# Side-chain replacements in a minibinder against a Marinobacter antitoxin protein

The target was the antitoxin Xre/MbcA/ParS-like toxin-binding domain-containing protein from Marinobacter.

Target sequence: MDNDKDRVIRSVAEELGVAGDKLVEIASSNRYPGEDVAQLFQELRHSMIAAIGDDRENLAHWLETPNEALKGRPIDQLTSVQGFQHVIEYLDIASFKWR

Starting binder sequence: SMEDIEMAQKVYDMLKESPNDPEVLREAIRIIEEYLEEHEIPNEEAKRVLKEVLEKLKEAKRRGASKKELKRVFRDVINSLFDIIVIVAKAMMQ

This is the structural model for those sequences.
């Protein structure tokens, strides 16, 4: 159970260019009521790649760099369901919606 | 306005496709300078971020930034252009 969830989260970390244990630590240190945190990270990965592209250095840089609209680093928002939702909403606005 | 978003997306696409090219640096500067002269950006936060973007690009040009330095500068500018898009889009929704 935890092994499968951890495996998914490590796969997300690899694709986003962040340390493998970093996202697992965030997931295990916080609570996400009503949600599957592995799926939240999968959603995040999909939204990030759609908006930013698949260059791992760019993806990691975005996660780790303070940003004006989120008022902090995106990675620091991933400690709650609402934080995930704010980050994913940001990415959806940035990537899609003005065509 | 939609024009603000379209300008930011255009510059974003240019920098993403050519992430360390000095010609793209010069073209991005030209586009942003002309935009600031010809348009009013009503959102003050977006305007401030755009001016900061312009200054970062001009600084890189003045010092003759290397390809490695340009890649880093373009990455930072791309993040700021995302911020502009989100800031303007949210203001238009309200």
């Amino acid at each position: 159970m935890d092994n499968d969830k951890d495996r998914v989260i490590r796969s997300v970390a690899e694709e986003l260019g962040v340390a493998g244990d970093k996202l697992v630590e965030i997931a295990s240190s916080n609570r996400y009521p009503g949600e599957d945190v592995a799926q939240l990270f999968q959603e995040l990965r999909h939204s990030m790649i759609a908006a930013i592209g698949d260059d791992r250095e760019n993806l990691a840089h975005w996660l780790e760099t303070p940003n004006e609209a989120l008022k902090g680093r995106p990675i620091d928002q991933l400690t709650s369901v609402q934080g995930f939702q704010h980050v994913i909403e940001y990415l959806d606005i940035a990537s899609f919606k003005w065509r | 306005s939609m024009e603000d978003i379209e300008m930011a997306q255009k510059v974003y696409d240019m920098l993403k496709e050519s992430p360390n090219d000095p010609e793209v640096l010069r073209e991005a500067i030209r586009i942003i300078e002309e935009y600031l002269e010809e348009h009013e950006i009503p959102n003050e936060e977006a305007k401030r971020v755009l001016k900061e973007v312009l200054e970062k690009l001009k600084e890189a040009k003045r010092r003759g930034a290397s390809k490695k330095e340009l890649k880093r500068v373009f990455r930072d500018v791309i993040n700021s252009l995302f911020d502009i898009i989100v800031i303007v889009a949210k203001a238009m929704m309200q």

All structures and binding effects described here were predicted by computation, not measured.

## The surface around target I52, N58 and W62

The first variant carried K16→L in binder helix 1, and the modelled interface was essentially unchanged. The lysine had only grazed target I52 and G53, and the leucine was similarly marginal against I52 and N58. Elsewhere, binder D83 lost its hydrogen bond to target N67. A hydrophobic side chain apparently had little to bury at this edge, and the starting design remained the baseline.

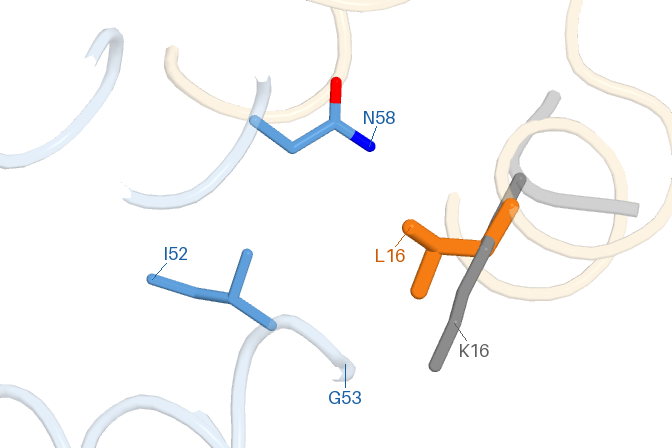
Binder K16→L beside target I52, G53 and N58, with the old side chain in gray, the new one in orange and target residues in blue. Dashes in these pictures mark polar contacts in a single prediction; some don't hold up in repeat predictions, and the text doesn't count them.

With F82→L in helix 4, the modelled interface improved greatly. The phenylalanine had lain against target A51, I52, Y90 and A94, whereas the leucine rested on Y90 alone. Binder I85 now reached target F96, although D83 lost its hydrogen bond to target N67. The smaller side chain may have let the helix settle more comfortably despite touching less of the target itself. This variant became the baseline.

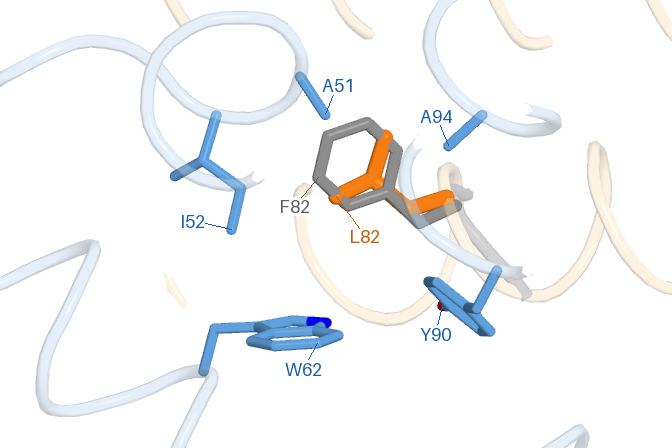
Binder F82→L among target A51, I52, W62, Y90 and A94.

The replacement N79→I, a turn earlier in the same helix, made the modelled interface deteriorate and was not kept. The asparagine had packed against target W62, and the isoleucine extended that contact to H61 and T65. Broader contact therefore brought no benefit, possibly because a branched hydrocarbon suited these partly polar neighbours less well than an amide.

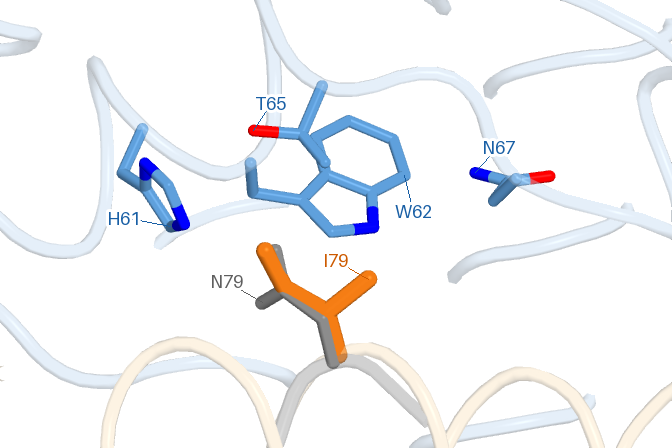
Binder N79→I with target H61, W62, T65 and N67.

At the adjacent position, I78→R improved the modelled interface and was carried forward. The isoleucine had made no persistent target contact, and the arginine only brushed target N58. Elsewhere, binder E45 gained a salt bridge to target K71, binder R75 a hydrogen bond to target H61, and binder I87 a contact with target A69. Target E57 lost its contacts with binder K71 and R75, as did target F96 with binder I5. The benefit may thus have come indirectly, from a shift in how the binder sat.

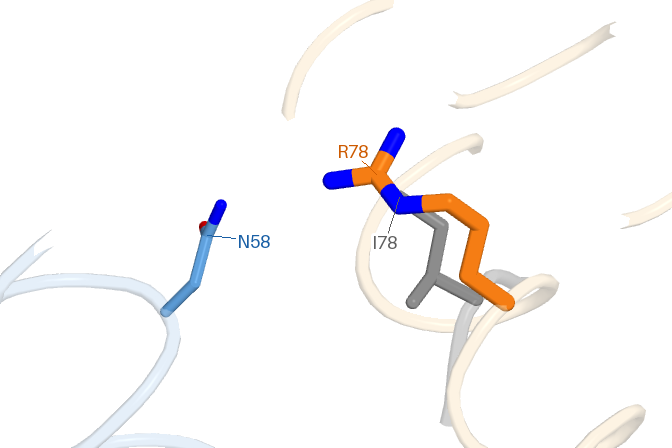
Binder I78→R near target N58.

Back in helix 1, K16→N made no appreciable difference to the modelled interface, and the baseline stood. The shorter asparagine gave up the lysine's faint contact with target I52 and G53. Together with the leucine variant, this suggested that position 16 contributed little.

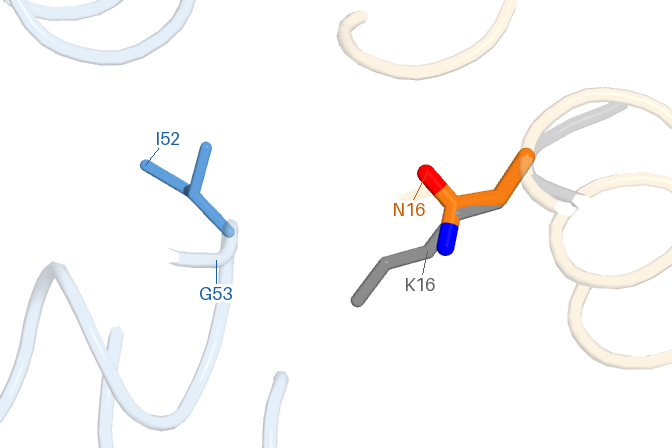
Binder K16→N near target I52 and G53.

When N79→V was introduced, the modelled interface deteriorated sharply. Valine still lay against target W62, but binder Y12 lost its hydrogen bond to the backbone of target A51, and binder V86 and I87 parted from target A69. New polar contacts with target I52, E57 and N58 did not compensate. Valine and isoleucine are both nonpolar and branch close to the backbone, and either property could explain why they fared worse here. N79 was retained.

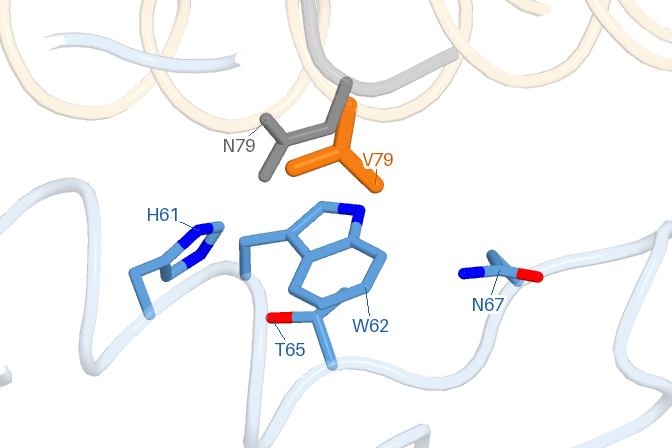
Binder N79→V with target H61, W62, T65 and N67.

## The binder's periphery and the face of helix 4

One variant combined V24→T in helix 2, N43→S in a loop and R72→A in helix 4, leaving the modelled interface much as it was. None of these positions held a stable target contact before or after, which probably explained the indifference. Binder I5 regained target F96 while binder I87 lost target A69. The replacements were not adopted.

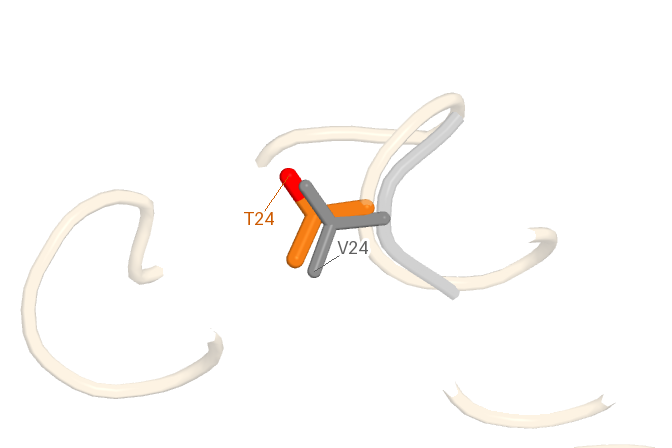
Binder V24→T, with no target residue near enough to be drawn.

The helix 4 replacements R75→M, D83→N and M93→W together produced no clear change in the modelled interface. M75 lay along target E57, N58 and H61 without the arginine's hydrogen bond to H61. N83 kept the hydrogen bonds to target Y90 and bonded to N67 in place of the E68 backbone. W93 scarcely reached target I93, against which the methionine had packed. Gains and losses may have cancelled, and the baseline was left as it was.

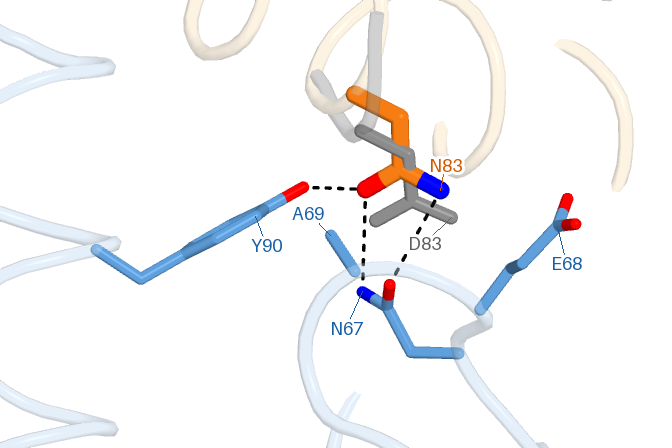
Binder D83→N with target N67, E68, A69 and Y90.

After V86→I, the modelled interface deteriorated severely. The valine had nestled among target A69, Y90, I93 and A94, but the isoleucine variant could not be placed reliably on the target, so its contacts were unknown. Such sensitivity to a single added methylene group suggested a tightly fitted site, and V86 stayed.

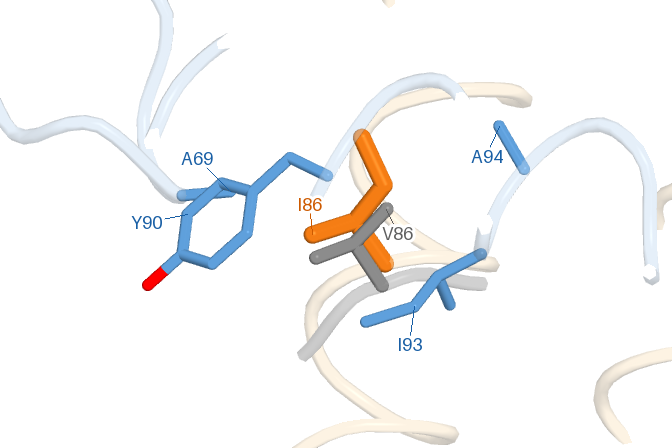
Binder V86→I with target A69, Y90, I93 and A94.

The modelled interface held steady with R75→V, which was not taken forward. The valine kept contact with target N58 but lacked the arginine's packing and hydrogen bond with target H61. Neither a long side chain nor a positive charge appeared essential at this position.

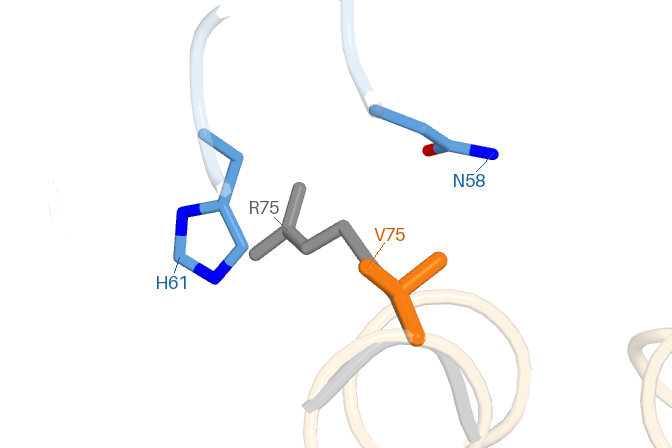
Binder R75→V beside target N58 and H61.

## Target E68, A69 and the stretch from Y90 to W98

The replacement I87→K in helix 4 caused a large deterioration of the modelled interface. The lysine exchanged the isoleucine's packing against target A69 for a salt bridge with target E68. In helix 3, binder E45 lost its salt bridge to target K71, and binder V49 and E52 drew away from target E68. A charge pair must compete with water, and this one may have been poor compensation for the lost nonpolar contact. The baseline kept I87.

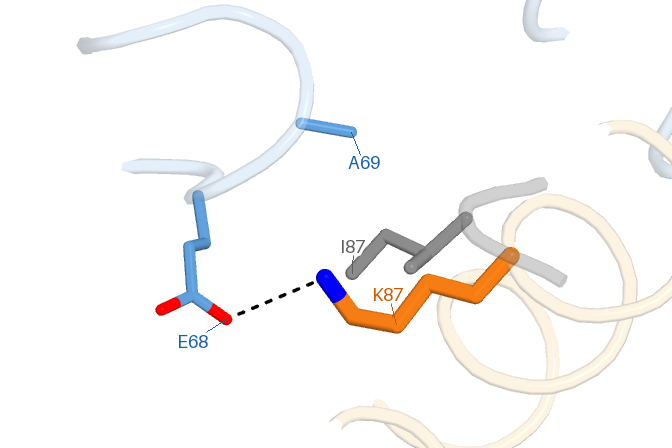
Binder I87→K beside target E68 and A69.

With V86→W, the modelled interface deteriorated markedly, and the variant was set aside. The tryptophan still met target A69, Y90 and I93 but no longer A94, which binder I85 touched instead. The same helix 3 contacts disappeared as with I87→K. The bulky indole probably displaced the binder, consistent with a site that had little room for anything larger than valine.

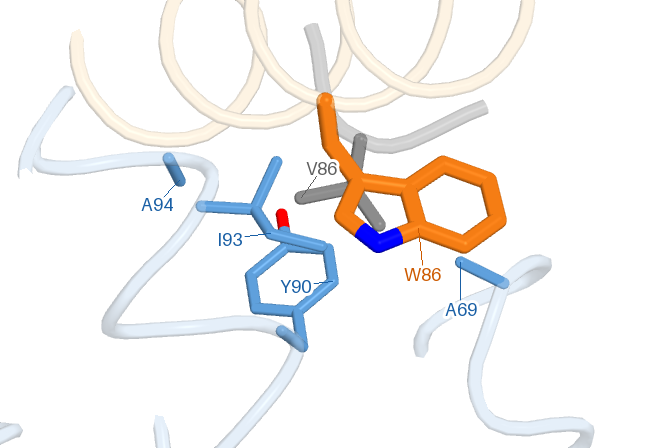
Binder V86→W among target A69, Y90, I93 and A94.

Combining I5→Q in helix 1, E45→K in helix 3 and I87→Y in helix 4 made the modelled interface deteriorate. Q5 gave up the isoleucine's packing on target W98 and merely skimmed K97. K45 removed a negative charge near target E68 but forfeited the salt bridge to target K71. Y87 kept contact with target A69 and added a hydrogen bond to E68. Reduced hydrophobic cover of W98 was a plausible cost, but no replacement could be singled out, and none was kept.

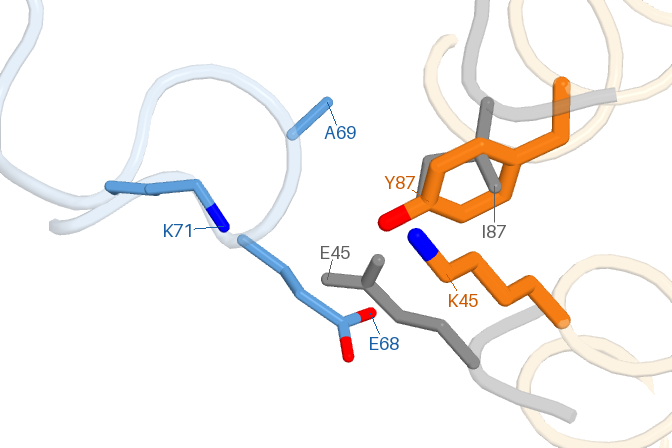
Binder I87→Y and E45→K with target E68, A69 and K71.

A variant bearing M2→K, I5→Y and E45→K showed a steep deterioration of the modelled interface. K2 lost the methionine's contact with target W98, while Y5 stayed against that ring and hydrogen-bonded to the backbone of target F96. K45 rested on target E68, without the glutamate's bridge to target K71. Helix 4 contacts also shifted: among other changes, binder M92 reached target W98 and binder V86 left target A69. The cause could not be assigned to any one replacement, and the baseline stood.

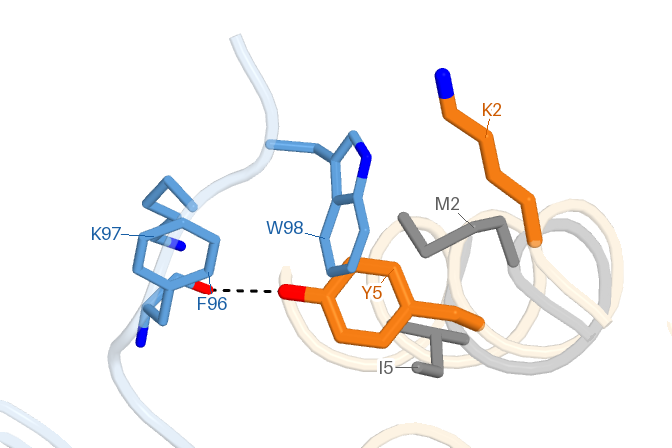
Binder I5→Y and M2→K with target F96, K97 and W98.

When M2→Y, E45→R and D83→A were made together, the modelled interface improved, and this variant became the baseline. Y2 lost the methionine's contact with target W98, and R45 only grazed target E68, with no bridge to target K71. A83 kept its backbone hydrogen bond to target Y90 but shed the aspartate's side-chain contacts with N67, E68 and Y90. Binder I85 and I87 gained packing against target W98 and E68, respectively. Removing acidic side chains near E68 may have eased repulsion, although the individual contributions were not separated, and earlier combinations that removed either charge had brought no gain.

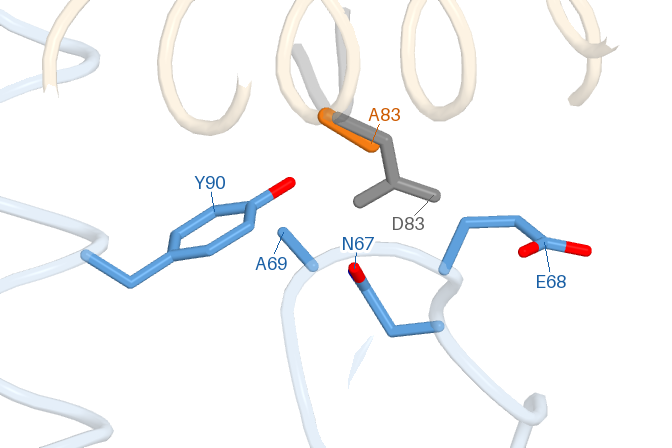
Binder D83→A with target N67, E68, A69 and Y90.

## The target helix bearing E57 and H61

On this baseline, R75→M left the modelled interface about level and was not adopted. The methionine preserved the arginine's packing against target N58 and H61 and also reached E57. Binder K16 gained a hydrogen bond to the backbone of target I52, binder K71 a salt bridge with target E57, and binder R72 a contact with target H61. These additions brought no evident benefit, and position 75 again appeared tolerant.

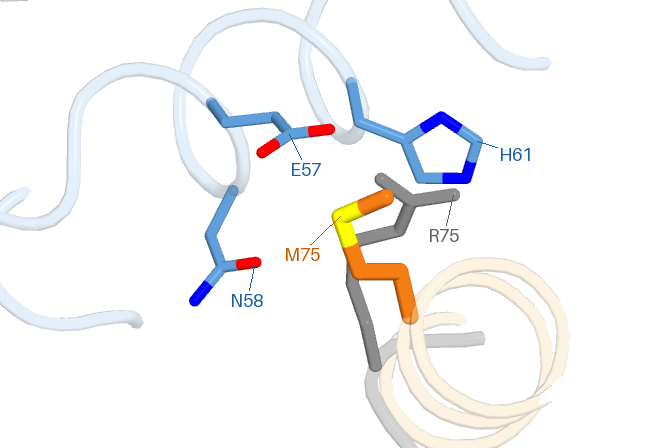
Binder R75→M beside target E57, N58 and H61.

## What the predictions favored

The best design carried M2→Y, E45→R, I78→R, F82→L and D83→A. Its modelled interface was greatly improved over that of the starting design and was predicted with confidence.

Final binder sequence: SYEDIEMAQKVYDMLKESPNDPEVLREAIRIIEEYLEEHEIPNERAKRVLKEVLEKLKEAKRRGASKKELKRVFRDVRNSLLAIIVIVAKAMMQ

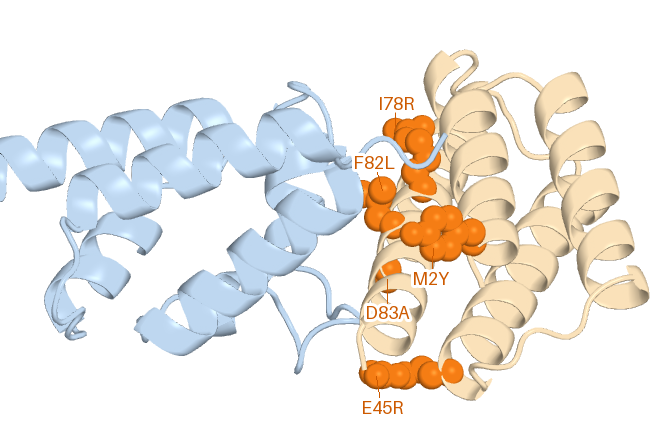
The whole final complex, with the target in pale blue, the binder in pale orange and side chains that differ from the start as orange spheres.

The predictions favored an interface carried by binder helix 4, with closely fitted aliphatic side chains. These were leucine rather than phenylalanine at 82, which finally lay against target A94; valine at 86, among target A69, Y90, I93 and A94; and isoleucine at 87, against target E68 and A69. Asparagine was preferred at 79, beside target W62, and arginine over isoleucine at 78, despite little direct contact.

Around this core, binder I5, I85 and A89 covered target W98. Binder Y12 and D76 hydrogen-bonded to the target A51 backbone and H61, respectively, while binder R48 and K90 paired with target E68 and E89. None of these supporting residues was varied alone. Alanine at 83 and arginine at 45 were favored only as a set with tyrosine at 2, which hinted that less negative charge near target E68 helped. Positions 16 and 75 accepted the alternatives tried.

The predictions disfavored larger side chains at 86, branched nonpolar valine or isoleucine at 79, and lysine at 87, even where the replacement added packing or a salt bridge.